User: What is the target, and where does the binder sit on it?

Target sequence: MTEDDYATALVRYVGGELLPGDARDGLTDTTPLMESGLLDSLRVALLLTHIRDEFGLYVSPAKIDAHHFRDIRTIAAMLHGLALENETQGEPA

Starting nanobody (VHH): QLQLVESGGGLVQAGGSMRLSCAASRNIFYFEMGWHRQAPGKQRELVAKIVLERTSYADSVKGRFTISRDNTKNTVYLQMNSLKVEDTAVYYCAARKFNRGEYYWGQGTQVTVSS

This is the structural model for those sequences.
């Protein structure tokens, strides 16, 4: 999966499952999520569960902050990096 | 568990077209989906793959084959145009959940291209 693949899947999930209807309009991969308050602690927890269940990726607690979760593009870049680390370590999916 | 059932195979003349279908037993949105084929006496080879909206093809089929999917029907398609005798094989649907190692396979459908 590429960074763009993660971004595409996350826009669909965040827009379709996490955000209320009026917040969904105009959602892009660069829409501020933490600064805007669109991601609260509950939605971050749901998003982390989604990432583990559907992408098989573990996000370290050290990365659960406003910088790493600022927008979908930033999250997608992080997930792509985690997936590459797993591949270079020879870890099966 | 994911089950895959291929259909749409059969006999077709060279230069003809055929569409294969792969029905999945559950939602396939978070799966890498693909078509593989195995000709008699040869190893199974990847023909086409789809991940979300992104597709890729073996060089031997580029421009002739198109993979697509309908997530509302949990179905993946392989449109095969300009068929050649060399395309004769058993075609298998394959799936792998994102970043996992386990493949799920269908039982295959025979495609025979006659001159």
């Amino acid at each position: 999966m590429t960074e763009d693949d993660y971004a595409t899947a996350l826009v669909r999930y965040v827009g379709g499952e996490l955000l209320p209807g009026d917040a969904r309009d105009g959602l892009t991969d660069t829409t501020p999520l933490m600064e805007s308050g669109l991601l609260d602690s509950l939605r971050v927890a749901l998003l982390l569960t989604h990432i583990r269940d559907e992408f098989g990726l573990y996000v370290s607690p050290a990365k659960i902050d406003a910088h790493h979760f600022r927008d979908i593009r930033t999250i997608a870049a992080m997930l792509h990096g985690l997936a590459l680390e797993n591949e270079t370590q020879g870890e099966p999916a | 568990q994911l089950q895959l059932v291929e259909s749409g195979g059969g006999l077709v003349q060279a230069g003809g077209s055929m569409r294969l279908s792969c029905a999945a037993s559950r939602n396939i949105f978070y799966f890498e989906m693909g078509w593989h084929r195995q000709a008699p006496g040869k190893q199974r080879e990847l023909v086409a793959k789809i991940v979300l909206e992104r597709t890729s093809y073996a060089d031997s089929v580029k421009g002739r084959f198109t993979i697509s999917r309908d997530n509302t029907k949990n179905t993946v398609y392989l449109q095969m145009n300009s068929l050649k005798v060399e395309d004769t094989a058993v075609y298998y649907c394959a799936a792998r959940k994102f970043n996992r190692g386990e493949y799920y396979w269908g039982q295959g459908t025979q495609v025979t291209v006659s001159s």

Reply: The target is a carrier domain-containing protein from Actinomycetes. Its site consists mainly of two helical stretches, D5 to Y13 and H50 to F55, with neighbouring loop residues such as M1 and G56. Numbering runs sequentially along each chain and follows no antibody scheme. All structures and binding outcomes here are predicted by computation, and none is measured.

User: Call the best design so far the template. With K97->Y and R100->G, would it hold the target more firmly?

Reply: No, far less firmly in the prediction. In the template's CDR3, K97 forms a salt bridge with target E54, and R100 hydrogen-bonds to the backbone of target D53. The mutant has no reliable bound position. Losing two positive charges beside an acidic patch is the likely cause, though their shares cannot be separated.

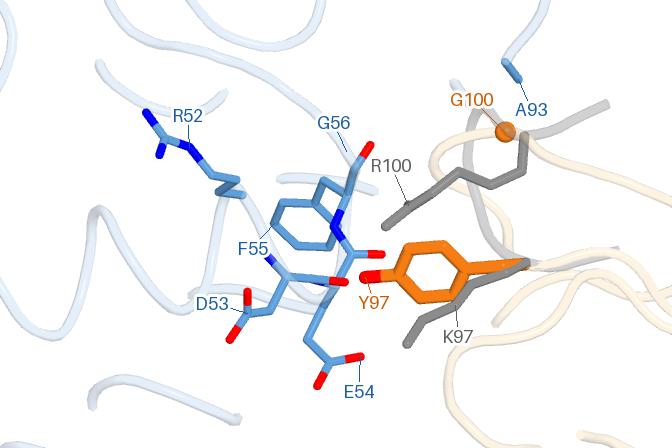
K97->Y and R100->G laid onto the template's pose near target D53 and E54, with old side chains gray, new ones orange and target residues blue. These views use one predicted model apiece and draw its polar contacts as dashes; a bond that most other predictions lack is treated as absent in the text.

User: Is N99->H a gain or a loss for binding?

Reply: A large predicted loss. N99 in CDR3 hydrogen-bonds to target Y6 and the backbone of target F55, and with histidine the binder cannot be placed with confidence. The larger ring probably cannot reproduce the geometry of the small amide.

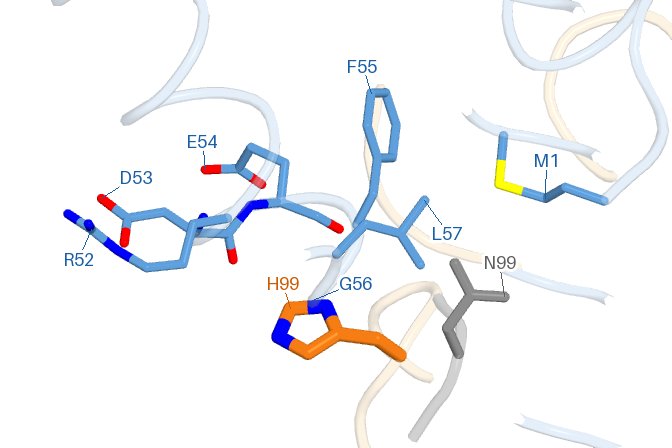
N99->H near target F55, G56 and L57.

User: Do F29->Y and F98->E together strengthen binding?

Reply: No, predicted binding gets much weaker. F29 in CDR1 rests against target R12, and F98 in CDR3 against target M1 and F55. No dependable complex emerges for the mutant. A charge between those two hydrophobic target residues is a plausible cause, but the pair does not isolate it.

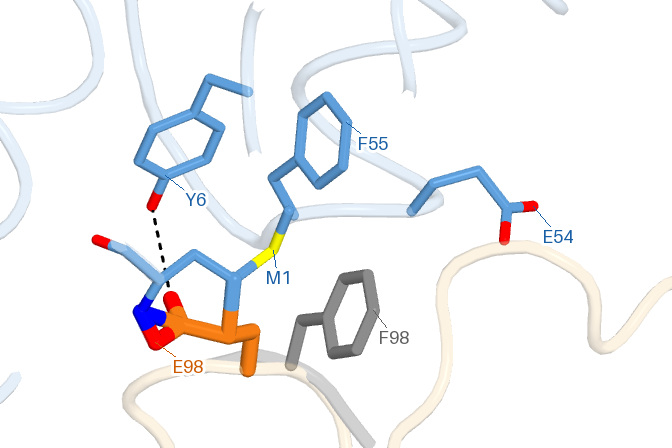
F98->E near target M1, Y6, E54 and F55.

User: Consider K97->E. Does it raise, lower or preserve binding?

Reply: It lowers predicted binding sharply. The lysine lies along target E54 and pairs with its charge, whereas the mutant finds no settled pose. Glutamate presumably turns that attraction into repulsion.

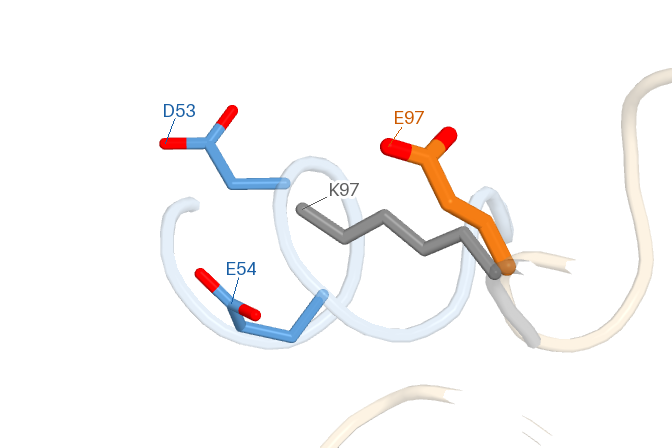
K97->E beside target D53 and E54.

User: Does combining F29->Y with L52->I disrupt the association?

Reply: No, the modelled association improves, and this mutant becomes the template. Y29 keeps the contact with target R12 and adds target A9. In CDR2, I52 touches target D5 and A9, as leucine does, and also reaches target T8, which binder E53 now meets too. The pair seems to cover this helix more fully, though neither mutation can take the credit from this comparison.

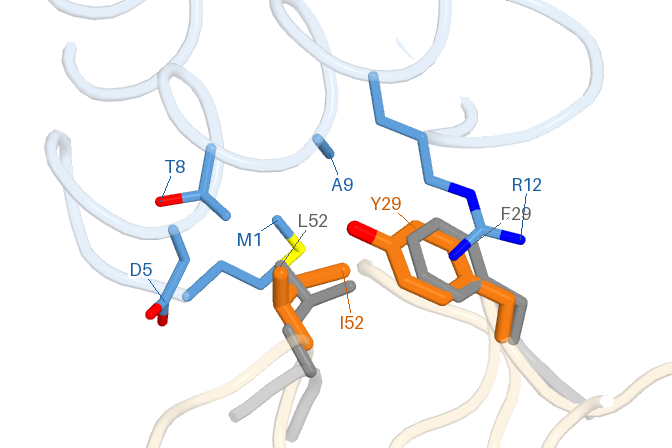
F29->Y and L52->I near target D5, T8, A9 and R12.

User: In the model, do V51->I and R54->L tighten or loosen the complex?

Reply: They loosen the modelled complex greatly. In CDR2, V51 only grazes target M1 and D5, while R54 forms a salt bridge with that same D5. The mutant has no trustworthy pose. Leucine cannot pair with a charge, which may explain the loss, but the added bulk at binder position 51 could also matter.

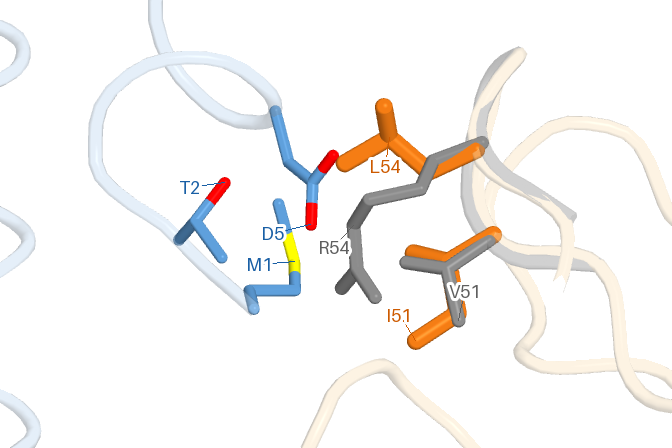
V51->I and R54->L laid onto the template's pose near target M1, T2 and D5.

User: Would the binder hold on more firmly with Y29->R?

Reply: No, its predicted hold is far weaker. The tyrosine lies against target A9 and R12, and with arginine no convincing complex forms. Placing a positive charge next to the target's own arginine probably causes repulsion.

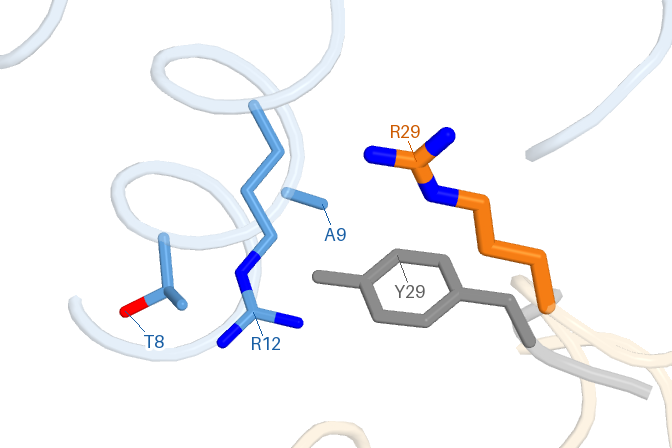
Y29->R near target T8, A9 and R12.

User: Would you call I52->L with K97->G a gain or a loss?

Reply: A heavy loss, by the prediction. I52 contacts target D5, T8 and A9, and K97 pairs with target E54, but the mutant's placement is too uncertain to read. Glycine offers neither charge nor a side chain for packing, which fits the K97->E result, although the leucine may contribute.

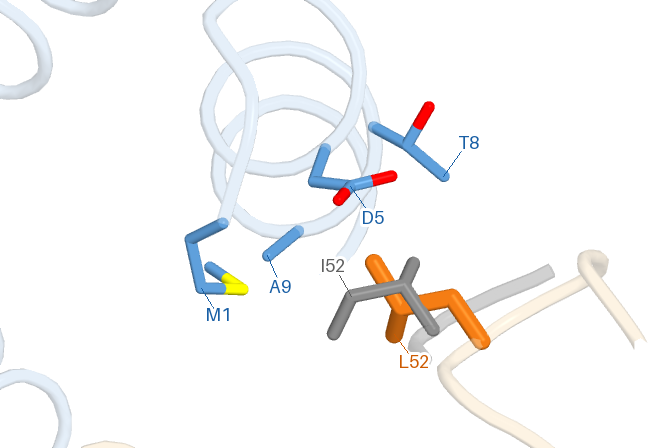
I52->L near target D5, T8 and A9.

User: Does Y29->E strengthen binding?

Reply: No, predicted binding stays about the same, and the template keeps Y29. Glutamate gives up the ring's packing against target A9 and R12, only brushing the latter. Meanwhile, binder E53 gains packing and a salt bridge with target R12, which may offset the loss. The new charge pair thus comes from a different residue than the mutated one.

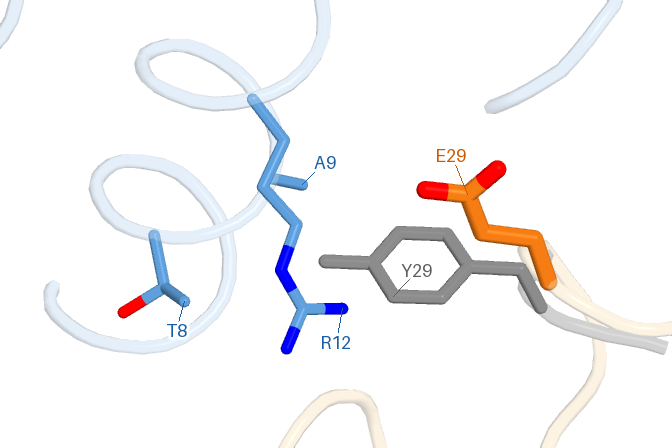
Y29->E near target T8, A9 and R12.

User: Take F31->Y. Is binding raised, lowered or preserved?

Reply: Predicted binding is raised, and Y31 joins the template. Neither ring at this CDR1 position touches the target consistently, so direct contacts do not explain the gain. Elsewhere, binder K97 gains a hydrogen bond to the backbone of target D53, and binder I52 loses touch with target A9. The binder may be seated a little differently.

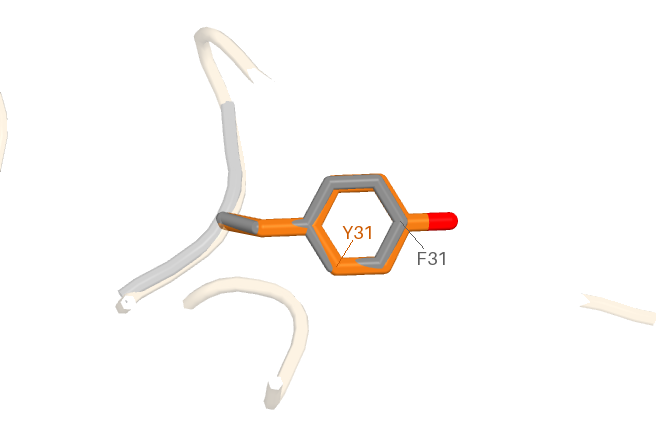
F31->Y, with no target residue close enough to be drawn.

User: Does I52->L alone disrupt the association?

Reply: Yes, the predicted association is weaker. Leucine keeps isoleucine's contacts with target D5 and T8 and even adds A9, but binder E53 no longer touches target T8. Isoleucine branches closer to the backbone and may hold CDR2 in a more suitable shape. Touching an extra residue does not guarantee a gain.

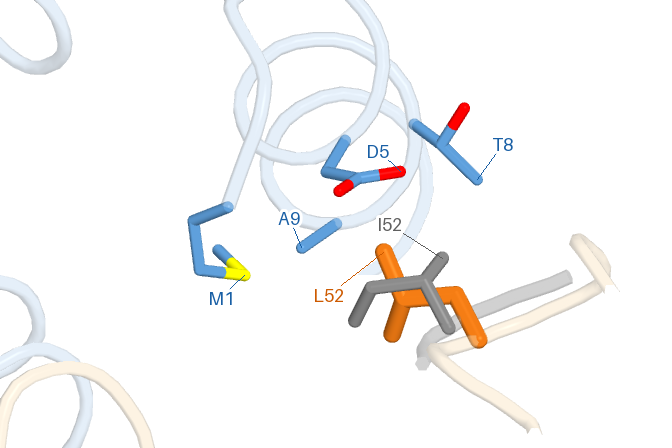
I52->L beside target M1, D5, T8 and A9.

User: Do K97->H and F98->Y tighten or loosen the modelled complex?

Reply: They loosen it severely in the model. K97 now bonds to the backbone of target D53 as well as pairing with target E54, and F98 leans on target M1 and F55. The mutant cannot be positioned reliably. Histidine is shorter than lysine and mostly neutral, while tyrosine brings a hydroxyl to a hydrophobic spot, so either could be responsible.

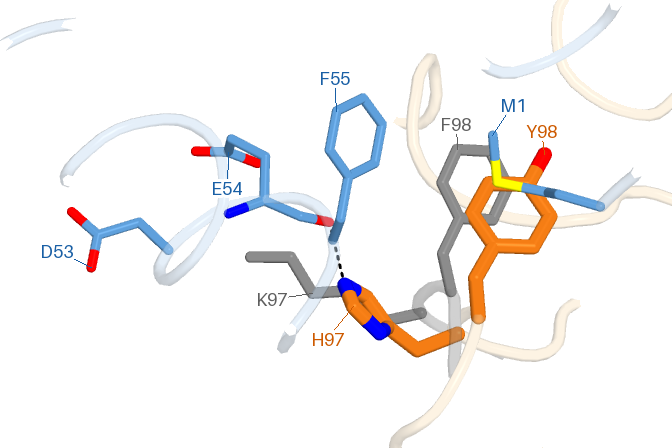
K97->H and F98->Y near target M1, D53, E54 and F55.

User: On the present template, would N99->H give a firmer hold?

Reply: No, the computed hold is much less firm. This time there is a pose to read: histidine rests against target F55 and G56 but lacks asparagine's hydrogen bonds to target Y6 and the F55 backbone. Binder K97 and R100 also lose their bonds to the target backbone, suggesting that the ring unsettles this whole stretch of CDR3.

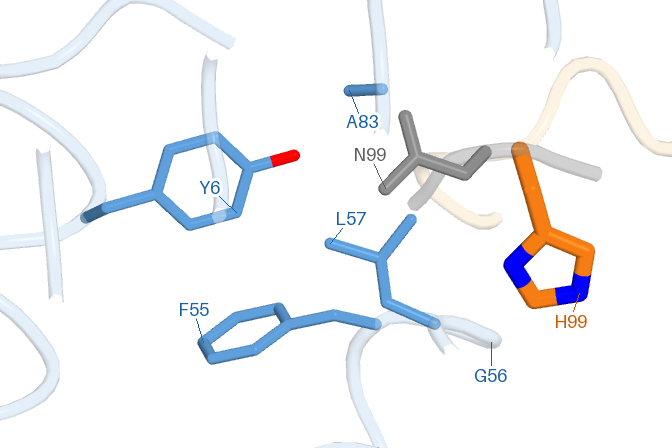
N99->H near target Y6, F55 and G56.

User: Is Y29->F a gain or a loss?

Reply: A predicted loss. Both rings contact target A9 and R12, so the contacts do not account for the difference. The hydroxyl may simply suit the polar surroundings of that arginine. Together with the I52->L result, this suggests that Y29 and I52 each help the present template.

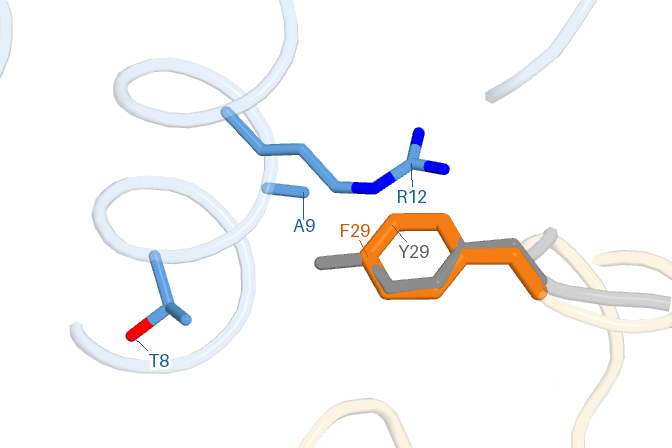
Y29->F near target T8, A9 and R12.

User: Does R100->E make binding stronger?

Reply: No, binding is expected to be far weaker. The template's arginine hydrogen-bonds to the backbone of target D53 and E54, while glutamate makes no lasting contact. It cannot donate hydrogen bonds to backbone carbonyls and is probably repelled by the acidic side chains. Binder I52 picks up target M1 and A9, evidently without making up the difference.

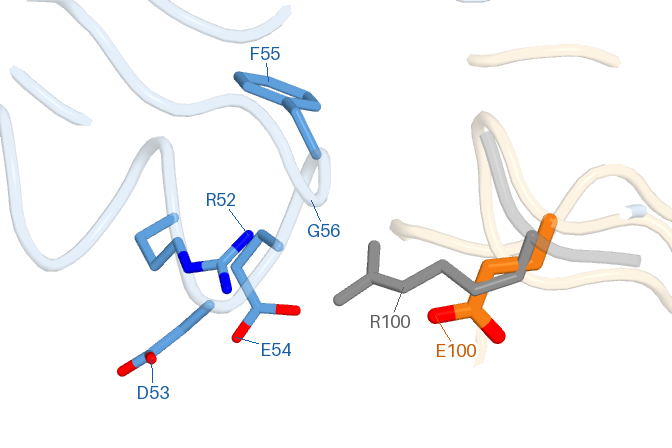
R100->E near target D53, E54 and F55.

User: Consider F98->I. Does binding rise, fall or hold steady?

Reply: It rises in the prediction, and I98 enters the template. Isoleucine retains the ring's contacts with target M1 and F55. In addition, binder V51 and I52 now pack against target M1, and I52 regains target A9. A smaller side chain that is still hydrophobic may let CDR2 settle closer around the target's N-terminus.

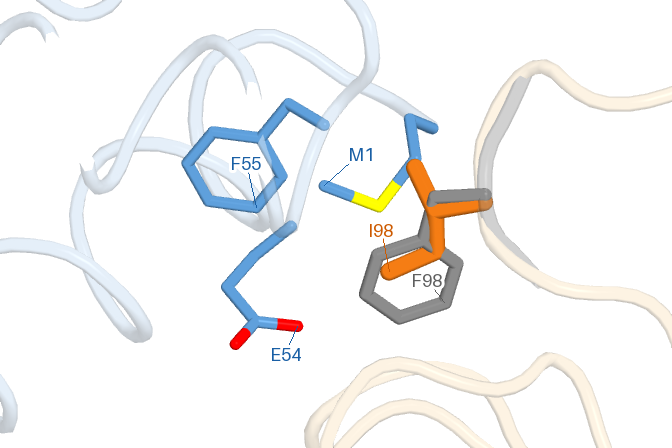
F98->I near target M1, E54 and F55.

User: Do R54->K and N99->D disrupt the association?

Reply: Yes, the predicted association is badly disrupted. Binder R54 pairs with target D5, and N99 bonds to target Y6 and the F55 backbone, but the mutant yields no credible pose. Lysine keeps the charge with a different reach, and aspartate keeps the size but swaps a hydrogen-bond donor for a negative charge. Either seemingly mild mutation could be at fault.

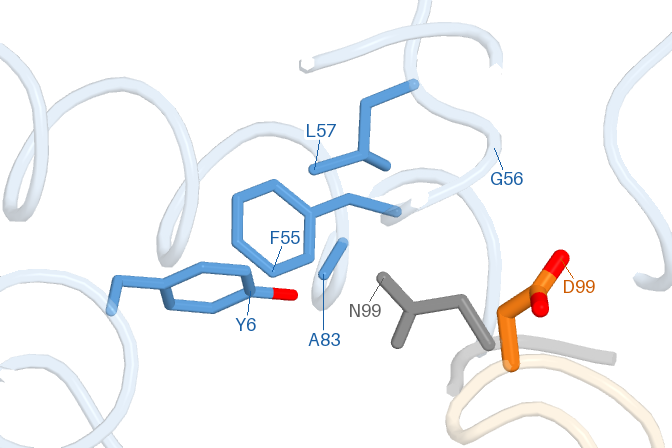
N99->D laid onto the template's pose near target Y6, F55 and G56.

User: Does the modelled complex tighten or loosen with E53->L and R54->T?

Reply: It is predicted to loosen a great deal. Binder E53 touches target T8, and binder R54 forms the salt bridge with target D5. With both replaced, the binding position is unresolved. Short, neutral threonine cannot supply that bridge, a likely cause, although the leucine's effect is unknown.

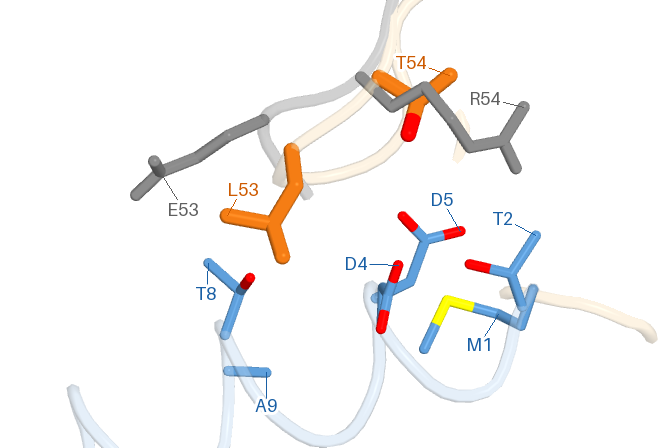
E53->L and R54->T laid onto the template's pose near target D5, T8 and A9.

User: With I98->D, would the binder grip the target more firmly?

Reply: No, far less firmly according to the model. Isoleucine nestles against target M1 and F55, while the aspartate mutant has no well-defined pose. A small charged group probably loses that hydrophobic packing and is costly to shield from water.

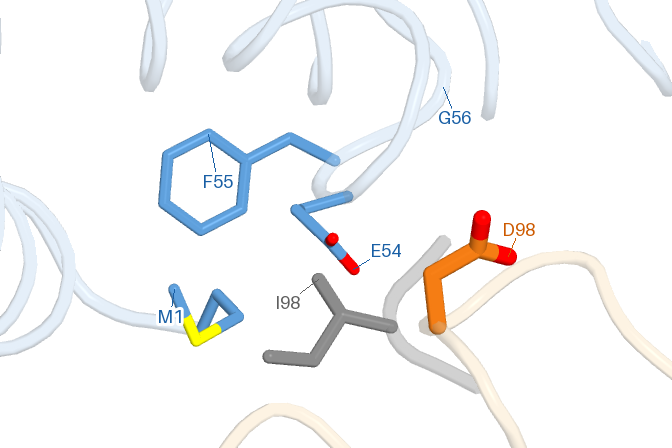
I98->D laid onto the template's pose near target M1, E54 and F55.

User: Which design ranks best overall?

Reply: The template carrying F29->Y, F31->Y, L52->I and F98->I. It ranks far above the start in predicted binding, and its interface is modelled with confidence.

Its sequence: QLQLVESGGGLVQAGGSMRLSCAASRNIYYYEMGWHRQAPGKQRELVAKIVIERTSYADSVKGRFTISRDNTKNTVYLQMNSLKVEDTAVYYCAARKINRGEYYWGQGTQVTVSS

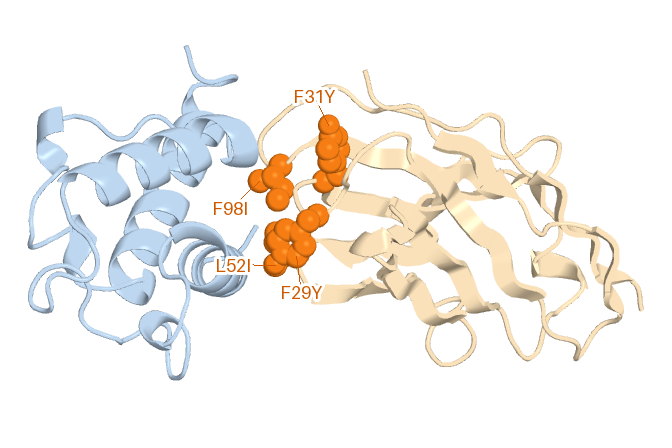
The whole final complex, with the target pale blue, the binder pale orange and the side chains that differ from the start as orange spheres.

User: What does this target want from a binder?

Reply: The predictions favor a CDR3 that complements the target's D53 to F55 stretch. That means lysine at binder position 97 to pair with target E54, asparagine at 99 to bond to target Y6 and the F55 backbone, and arginine at 100 to bond to the target's D53 and E54 backbone. Binder position 98 does best with a hydrophobic side chain against target M1 and F55, with isoleucine ahead of phenylalanine.

Along the target's first helix, they favor isoleucine over leucine at binder position 52 and tyrosine over phenylalanine at 29, where glutamate is also tolerated. Tyrosine at 31 helps, apparently indirectly. Binder R54 seems worth keeping opposite target D5, though it is only ever mutated alongside another residue. Binder Y30 hydrogen-bonds to target H50 and lies against target H50, E54 and F55, but no mutant tests its importance.

In the binder, the predictions argue against negative charge at 97, 98 or 100, arginine at 29 and histidine at 99.